# A minibinder against a bacterial methylated-DNA--protein-cysteine methyltransferase

This site on a bacterial methylated-DNA--protein-cysteine methyltransferase posed a problem of mixed chemistry. Its largely helical surface placed arginines and polar groups beside exposed hydrophobic side chains, so a binder had to cover the nonpolar patches without leaving buried charges unpaired. All structures and binding effects described here were computed, and none was measured.

Target sequence: MKVIFTSFDSSIGTILLAATSYGLCRLAVSEDMKGFKTELSDTYKTDIVRNNGLLESAAEEIKEYLNGIPVKFKYKLDIKGTSFQRKVWNVLLKIPFGKTLSYKDVAQRINMPLASRAVGNACSRNLLPIIIPCHRVVSSDGCLGGYSSGIEIKKKLLEIEGISLR

Starting binder, 82 residues: MKFKPKFELLEIEAIERGQFYVSLRDRKTGRERDFIAKEKNGKFVVLDENDEEYKFEKEDFEILKEAYEKAWEKYKKEYGLR

Modelled complex:
């Protein structure tokens, strides 16, 4: 099984979505299709082939979420990462729609209460934003923290979930 | 003696006592990779995303070991540890 992908437009921009035979492996909000495919081909050492049909159900779940529906994403995930990153991402997956945790809260939940900075780094490495809800992790004072192209998308996702920050 | 490392050290952060999250950029490809640095049986090791010891070139390994030692001393001072 090789890597397949699809793309579609959304209220937060163009969504690029890829999967291996083991599950979803990458989601990007980006206009850079060439960069997306190059990253994946270098990672998996294979051609990246469009297959909208096989990814249709996953794409529809994302579209429903972006319309404000609390979706339980059903597609399996194929995510590589350090044991620490995987612990962090597993905590993120359990944060309910409309709720947030602080970086410190996440560190405490993985029984590494001193690791809040490293938790932030793991969140920034999330290859499946939206599905692994890193946008639901905020600073302890309720500020979004950070800037760059990611902060505007984070604001939009929190707004979709009815979360007011500021 | 000068060394020309393959990787650029981006970040090193404590996750628990004696264990650090490390982010590196491959200078040739620009790709970023993440590792766990710690001591195992008195030996400095750096584990990859599969929890396997990654085999660094001598130049990179020595730079990582020095960074680990500095980060560990900073951590101990910050938290009053020995």
């Amino acid at each position: 099984m090789k890597v397949i992908f699809t793309s579609f437009d959304s209220s937060i921009g163009t969504i690029l979505l890829a999967a291996t035979s083991y599950g979803l492996c990458r989601l990007a909000v980006s206009e850079d299709m060439k960069g997306f495919k190059t990253e994946l081909s270098d990672t998996y050492k294979t051609d990246i082939v469009r297959n909208n049909g096989l990814l249709e159900s996953a794409a529809e779940e994302i579209k429903e979420y972006l319309n404000g529906i609390p979706v339980k994403f059903k597609y399996k995930l194929d995510i590589k990462g350090t044991s620490f990153q995987r612990k962090v991402w597993n905590v993120l997956l359990k944060i309910p729609f409309g709720k947030t945790l602080s970086y410190k809260d996440v560190a405490q939940r993985i029984n590494m209460p001193l690791a809040s900075r490293a938790v932030g780094n793991a969140c920034s490495r999330n290859l499946l934003p939206i599905i692994i809800p890193c946008h639901r992790v905020v600073s302890s004072d309720g500020c979004l923290g950070g800037y760059s192209s990611g902060i505007e998308i984070k604001k939009k996702l929190l707004e979709i979930e009815g979360i007011s920050l500021r | 003696m000068k060394f020309k490392p393959k990787f650029e050290l981006l970040e090193i952060e404590a996750i628990e006592r004696g264990q650090f999250y490390v982010s590196l950029r491959d200078r040739k490809t620009g790709r970023e990779r993440d590792f766990i640095a710690k001591e195992k049986n008195g030996k400095f090791v750096v584990l990859d995303e599969n929890d396997e010891e990654y085999k660094f070139e001598k130049e990179d390994f020595e730079i990582l070991k020095e960074a680990y030692e500095k980060a560990w001393e900073k951590y101990k001072k910050e938290y009053g540890l020995r």

The binder met the target with three strands, a loop and a helix. Every substitution was in the binder, and each variant was built on the running best and compared with it.

## The loop and the first two strands

Glu49Ile replaced a loop residue that lay against target Gly81 and made a backbone hydrogen bond with target Arg86. The predicted effect was negative. The model could not place the binder reliably, perhaps because a hydrophobic, branched side chain suited this polar edge poorly.

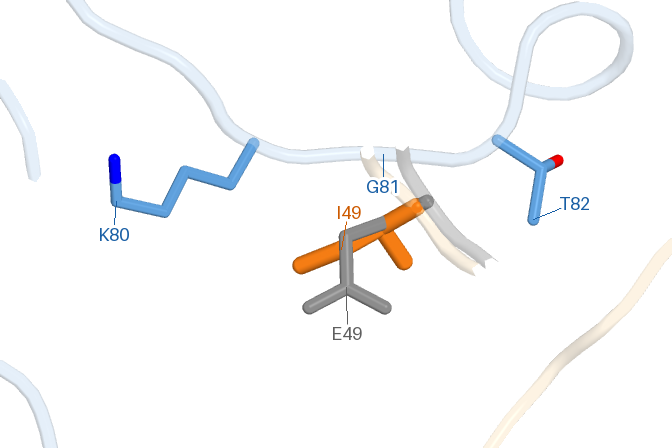
Glu49Ile near target Lys80, Gly81 and Thr82, with the old side chain gray, the new one orange and target residues blue. Each close-up shows one of several predicted models, with close polar atoms joined by dashes; only those that persist from model to model count as bonds in the text.

Glu16Tyr put a ring on the first strand, where glutamate had touched target Met112. This variant was less likely to bind, by the model. Its position on the target was uncertain, so contacts offered no explanation.

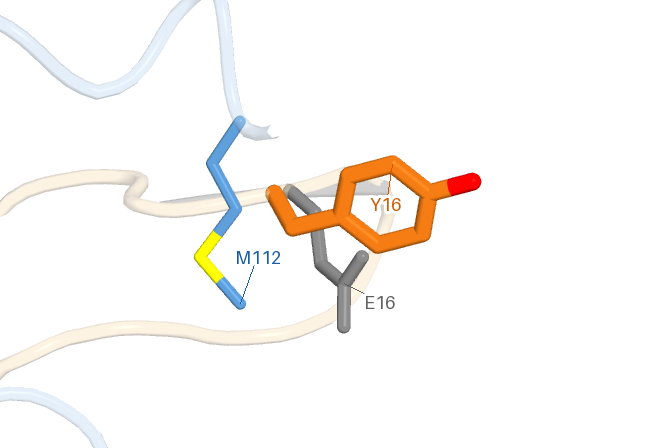
Glu16Tyr beside target Met112, superimposed on the earlier design's pose.

Glu13Ile and Tyr21Glu came together. Binder Glu13 had rested on target Arg117 and Ala118, while Tyr21, on the second strand, had contacted Phe84, Ala118 and Asn121 and both touched and hydrogen-bonded to Gln85. The pair was predicted to stabilize the complex and became the running best. Ile13 kept the old contacts and added target Asn121, Glu21 hydrogen-bonded to Thr82 and lay against Gln85, and binder Glu11 gained a salt bridge to Arg117. A nonpolar group over alanine and an acceptor beside threonine were plausible matches, but neither could be credited alone.

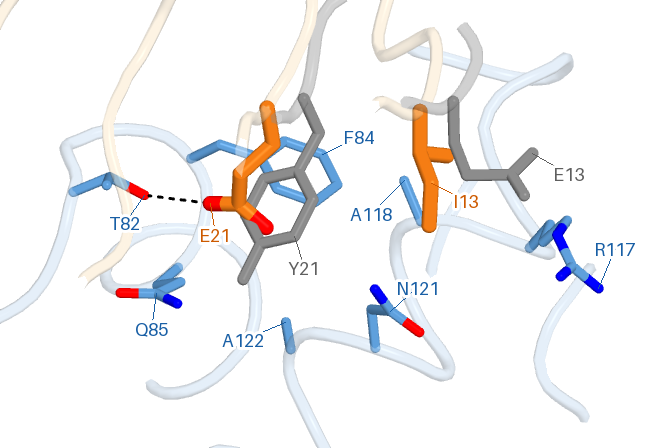
Glu13Ile and Tyr21Glu among target Thr82, Phe84, Gln85, Arg117, Ala118 and Asn121.

Ile15Leu reshaped a first-strand side chain that sat on target Phe84. The predicted effect was neutral, and the running best kept isoleucine. Leucine also reached the ring, suggesting that either isomer could cover it.

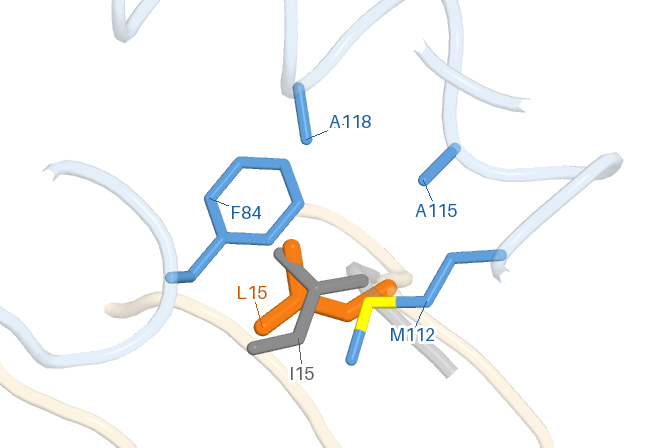
Ile15Leu with target Phe84, Met112, Ala115 and Ala118.

## Around the target's arginines

Arg31Asn and Asp51Asn removed two charges. Binder Arg31, on the third strand, had only grazed target Asp42, whereas Asp51 in the loop had formed a salt bridge with target Arg86. The model made this variant much less likely to bind. No dependable pose emerged, and the loss of either charge could have contributed.

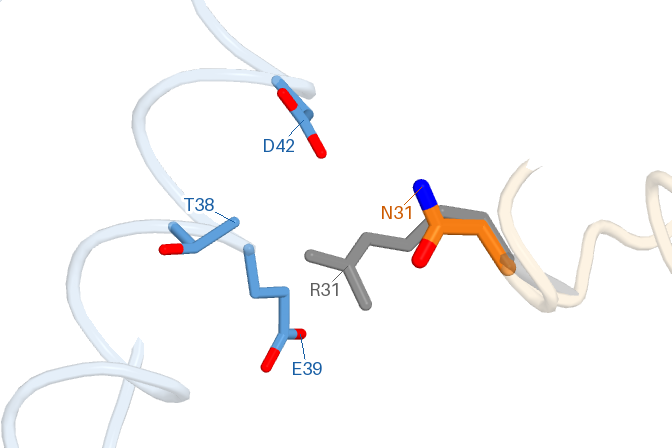
Arg31Asn near target Thr38, Glu39 and Asp42, overlaid on the earlier design's pose.

Asp51Asn was next paired with Glu49Arg, changing the loop residues that had contacted target Arg86 and Gly81. Together they were predicted to destabilize the complex. Arg49 lay against target Lys80, and Asn51 held no lasting contact. A more positive loop probably suited this basic patch poorly.

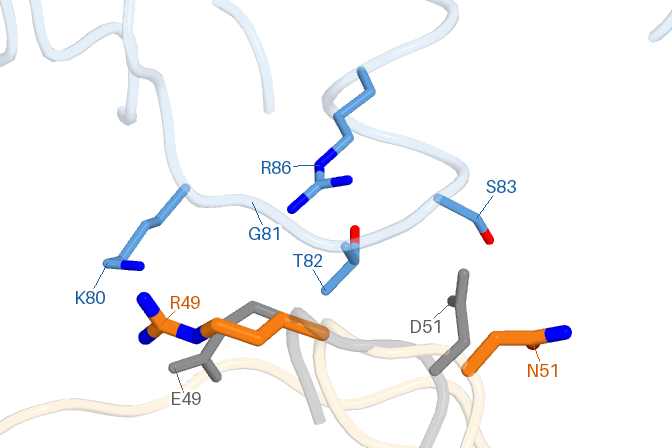
Glu49Arg and Asp51Asn facing target Lys80, Gly81, Thr82, Ser83 and Arg86.

Glu11Ala and Ile15Val shortened the first-strand residues that had paired with target Arg117 and covered Phe84, respectively. Their predicted effect was strongly negative. Ala11 lost steady contact with the target, while Val15 still touched Phe84. The missing salt bridge was a plausible cause, though valine's smaller surface may also have mattered.

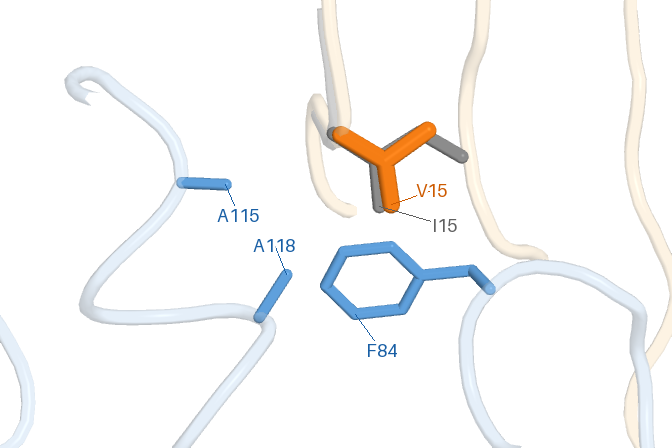
Ile15Val with target Phe84, Ala115 and Ala118.

Ser23Gln lengthened a second-strand residue that had hydrogen-bonded to target Arg125. By the model, the variant was more likely to bind, and it became the running best. Gln23 lay along Arg125, while binder Glu21 gained a hydrogen bond to target Gln85 and binder Arg31 reached target Thr43. The longer side chain may have offered arginine more surface while staying polar.

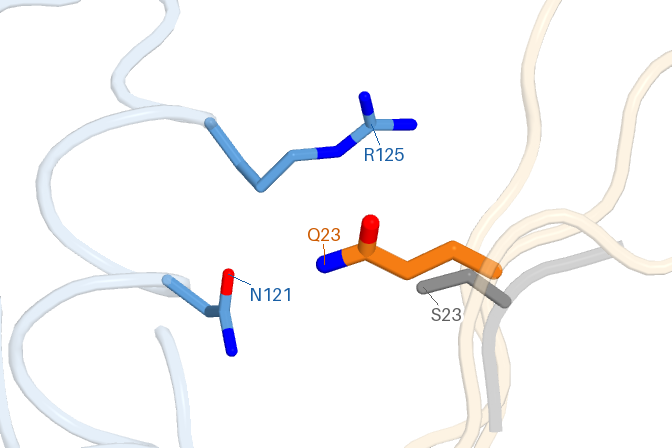
Ser23Gln beside target Asn121 and Arg125.

## The center and edges of the sheet

Ile15Leu returned alongside Glu21Leu. Binder Ile15 had by then been touching target Phe84 and Met112, and Glu21 had hydrogen-bonded to Thr82 and Gln85. The combination was predicted to destabilize the complex greatly. The binder's placement became unreliable. Since Ile15Leu alone had been neutral in an earlier background, the likelier cause was Leu21, whose side chain could not make those hydrogen bonds.

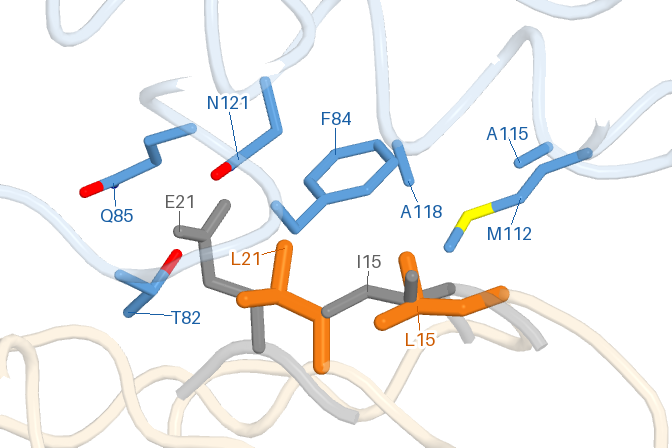
Ile15Leu and Glu21Leu among target Thr82, Phe84, Gln85, Met112, Ala118 and Asn121.

Arg31Lys kept the positive charge of a residue that had touched target Asp42 and Thr43 and hydrogen-bonded to the latter. The predicted effect was large and negative. The model found no trustworthy pose. Charge alone seemed insufficient, and arginine's reach and broad guanidinium group, also absent from asparagine, may have been needed.

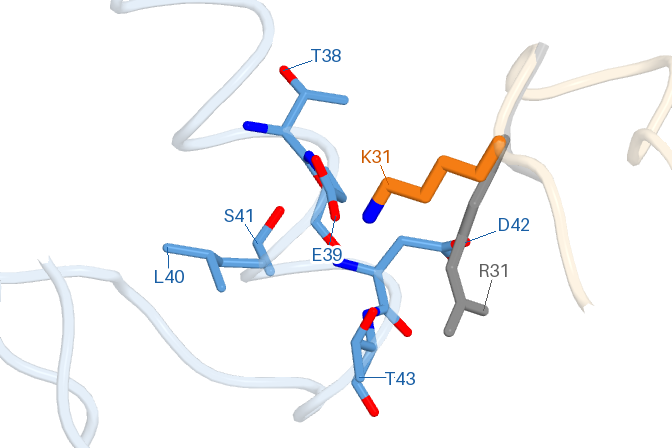
Arg31Lys near target Glu39, Asp42 and Thr43, superimposed on the earlier design's pose.

Glu16Phe changed a side chain that was now only brushing target Met112. Binding became far less likely, by the model. Phe16 did settle against the methionine, but binder Arg31 lost its contact with target Asp42, so the local packing may have come with a shift elsewhere.

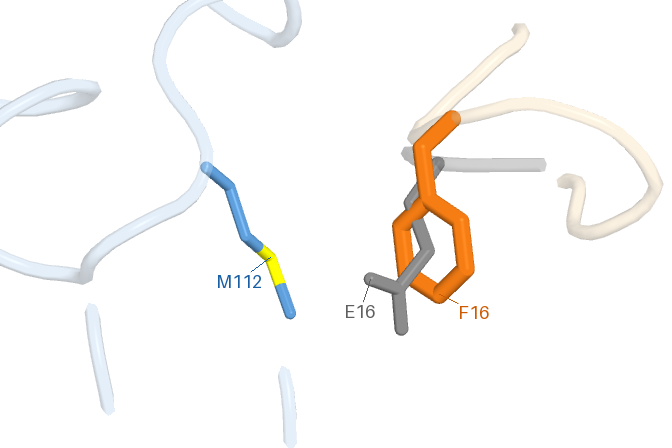
Glu16Phe beside target Met112.

Glu16Trp put a larger ring in place of the same light contact with target Met112. It was predicted to destabilize the complex severely. Trp16 scarcely reached the methionine, and binder Asp34 stopped packing against target Gln85. All three aromatics had removed a negative charge facing a basic site, a possible common cause that the contacts did not establish.

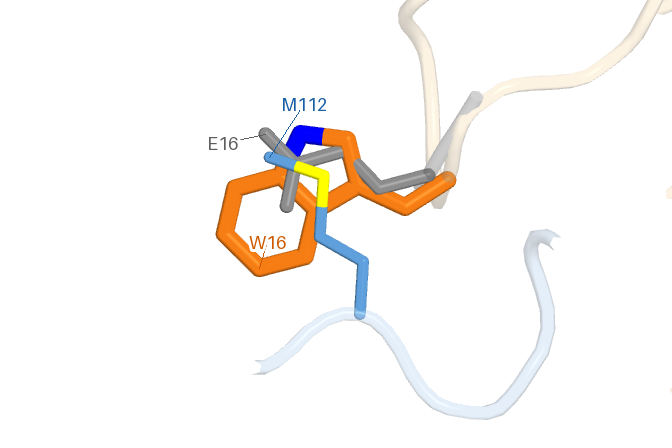
Glu16Trp beside target Met112.

## The periphery and the Thr82 patch

Pro5Glu altered a loop position near the binder's N-terminus that had no stable target contact. The predicted effect was positive, making this the running best. Glu5 also stayed clear of the target. Elsewhere, binder Glu21 moved its packing from target Gln85 to Phe84, binder Asn50 and Tyr75 gained hydrogen bonds to target Lys80 and the Leu114 backbone, respectively, and binder Glu49 lost its bond to Arg86. The benefit was presumably indirect, through added negative charge or a freer backbone.

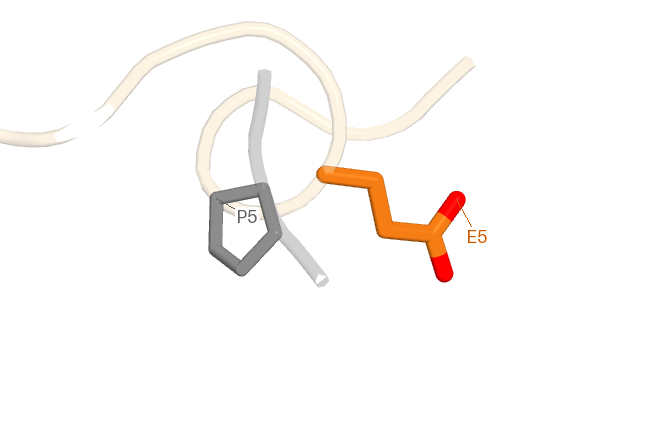
Pro5Glu, with no target residue close enough to be drawn.

Glu21Asn and Asp51Phe replaced two acids. Binder Glu21 had hydrogen-bonded to target Thr82 and Gln85 and touched Phe84, and Asp51 had paired with Arg86. This variant was much less likely to bind, by the model. Its pose was unresolved. Asparagine may have been too short and phenylalanine could not form a salt bridge, but their effects were not separated.

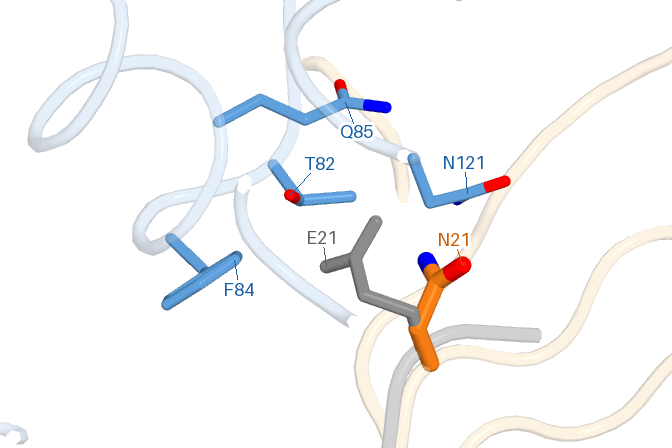
Glu21Asn near target Thr82, Phe84, Gln85 and Asn121, overlaid on the earlier design's pose.

Ile36Phe enlarged a third-strand residue that had rested on target Thr82. The substitution was predicted to destabilize the complex. Phe36 touched both Thr82 and Phe84, while binder Asn50 lost its hydrogen bond to target Lys80. The ring may have been too bulky for the arrangement around it.

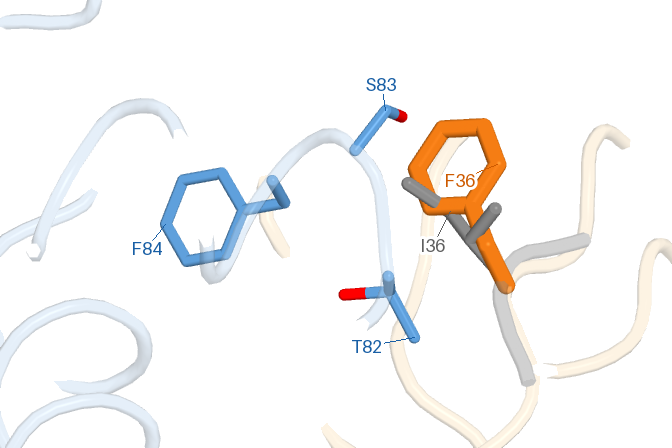
Ile36Phe with target Thr82, Ser83 and Phe84.

Lys43Glu reversed a charge on the binder's fourth strand, at a position without sustained target contact. Its predicted effect was positive, and it was carried forward. Glu43 made no steady contact either, and binder Arg31 and Asn50 lost their packing on target Thr43 and bond to Lys80, respectively. Contacts did not explain the gain, which may have reflected long-range attraction to the basic site.

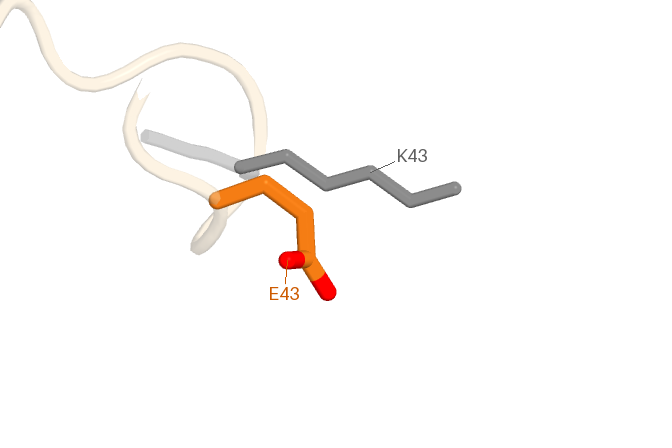
Lys43Glu, with no target residue near enough to be shown.

## The whole interface

The best design overall carried Pro5Glu, Glu13Ile, Tyr21Glu, Ser23Gln and Lys43Glu. By the model, it was far more likely to bind than the start, and its interface was predicted with confidence.

Final binder: MKFKEKFELLEIIAIERGQFEVQLRDRKTGRERDFIAKEKNGEFVVLDENDEEYKFEKEDFEILKEAYEKAWEKYKKEYGLR

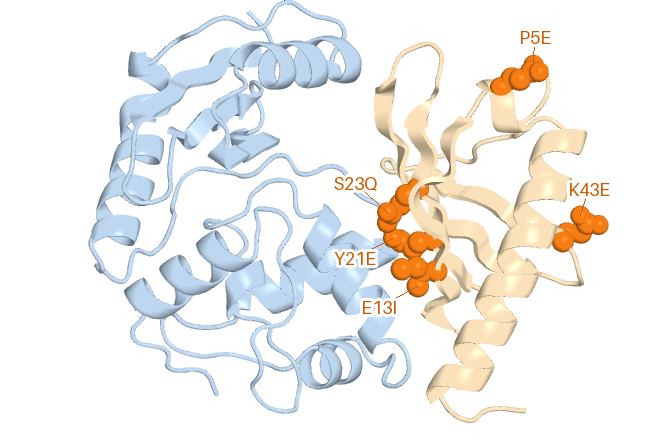
The final complex, with the target pale blue, the binder pale orange and side chains that differ from the start as orange spheres.

The predictions favored acids opposite the target's arginines: binder Glu32 and Asp34 at Arg125, and Asp51 at Arg86. They favored long polar side chains at the center, where binder Glu21 hydrogen-bonded to target Thr82 and Gln23 to Asn121. Aliphatic residues supplied the packing, with binder Ile13 on target Ala118, Ile15 on Phe84 and Met112, and Ile36 on Thr82. The binder's Tyr75, Tyr79 and Leu81 covered target Leu114, although these positions were never varied.

The predictions also favored keeping binder Glu49 and Arg31, and possibly Glu11, even though the last two showed no steady contact in the final model. Extra acids at binder positions 5 and 43 were favored without touching the target. The changes to avoid, by the model, were aromatic rings at binder positions 16 and 36, lysine at 31, and combinations that removed the carboxylate at 11, 21 or 51.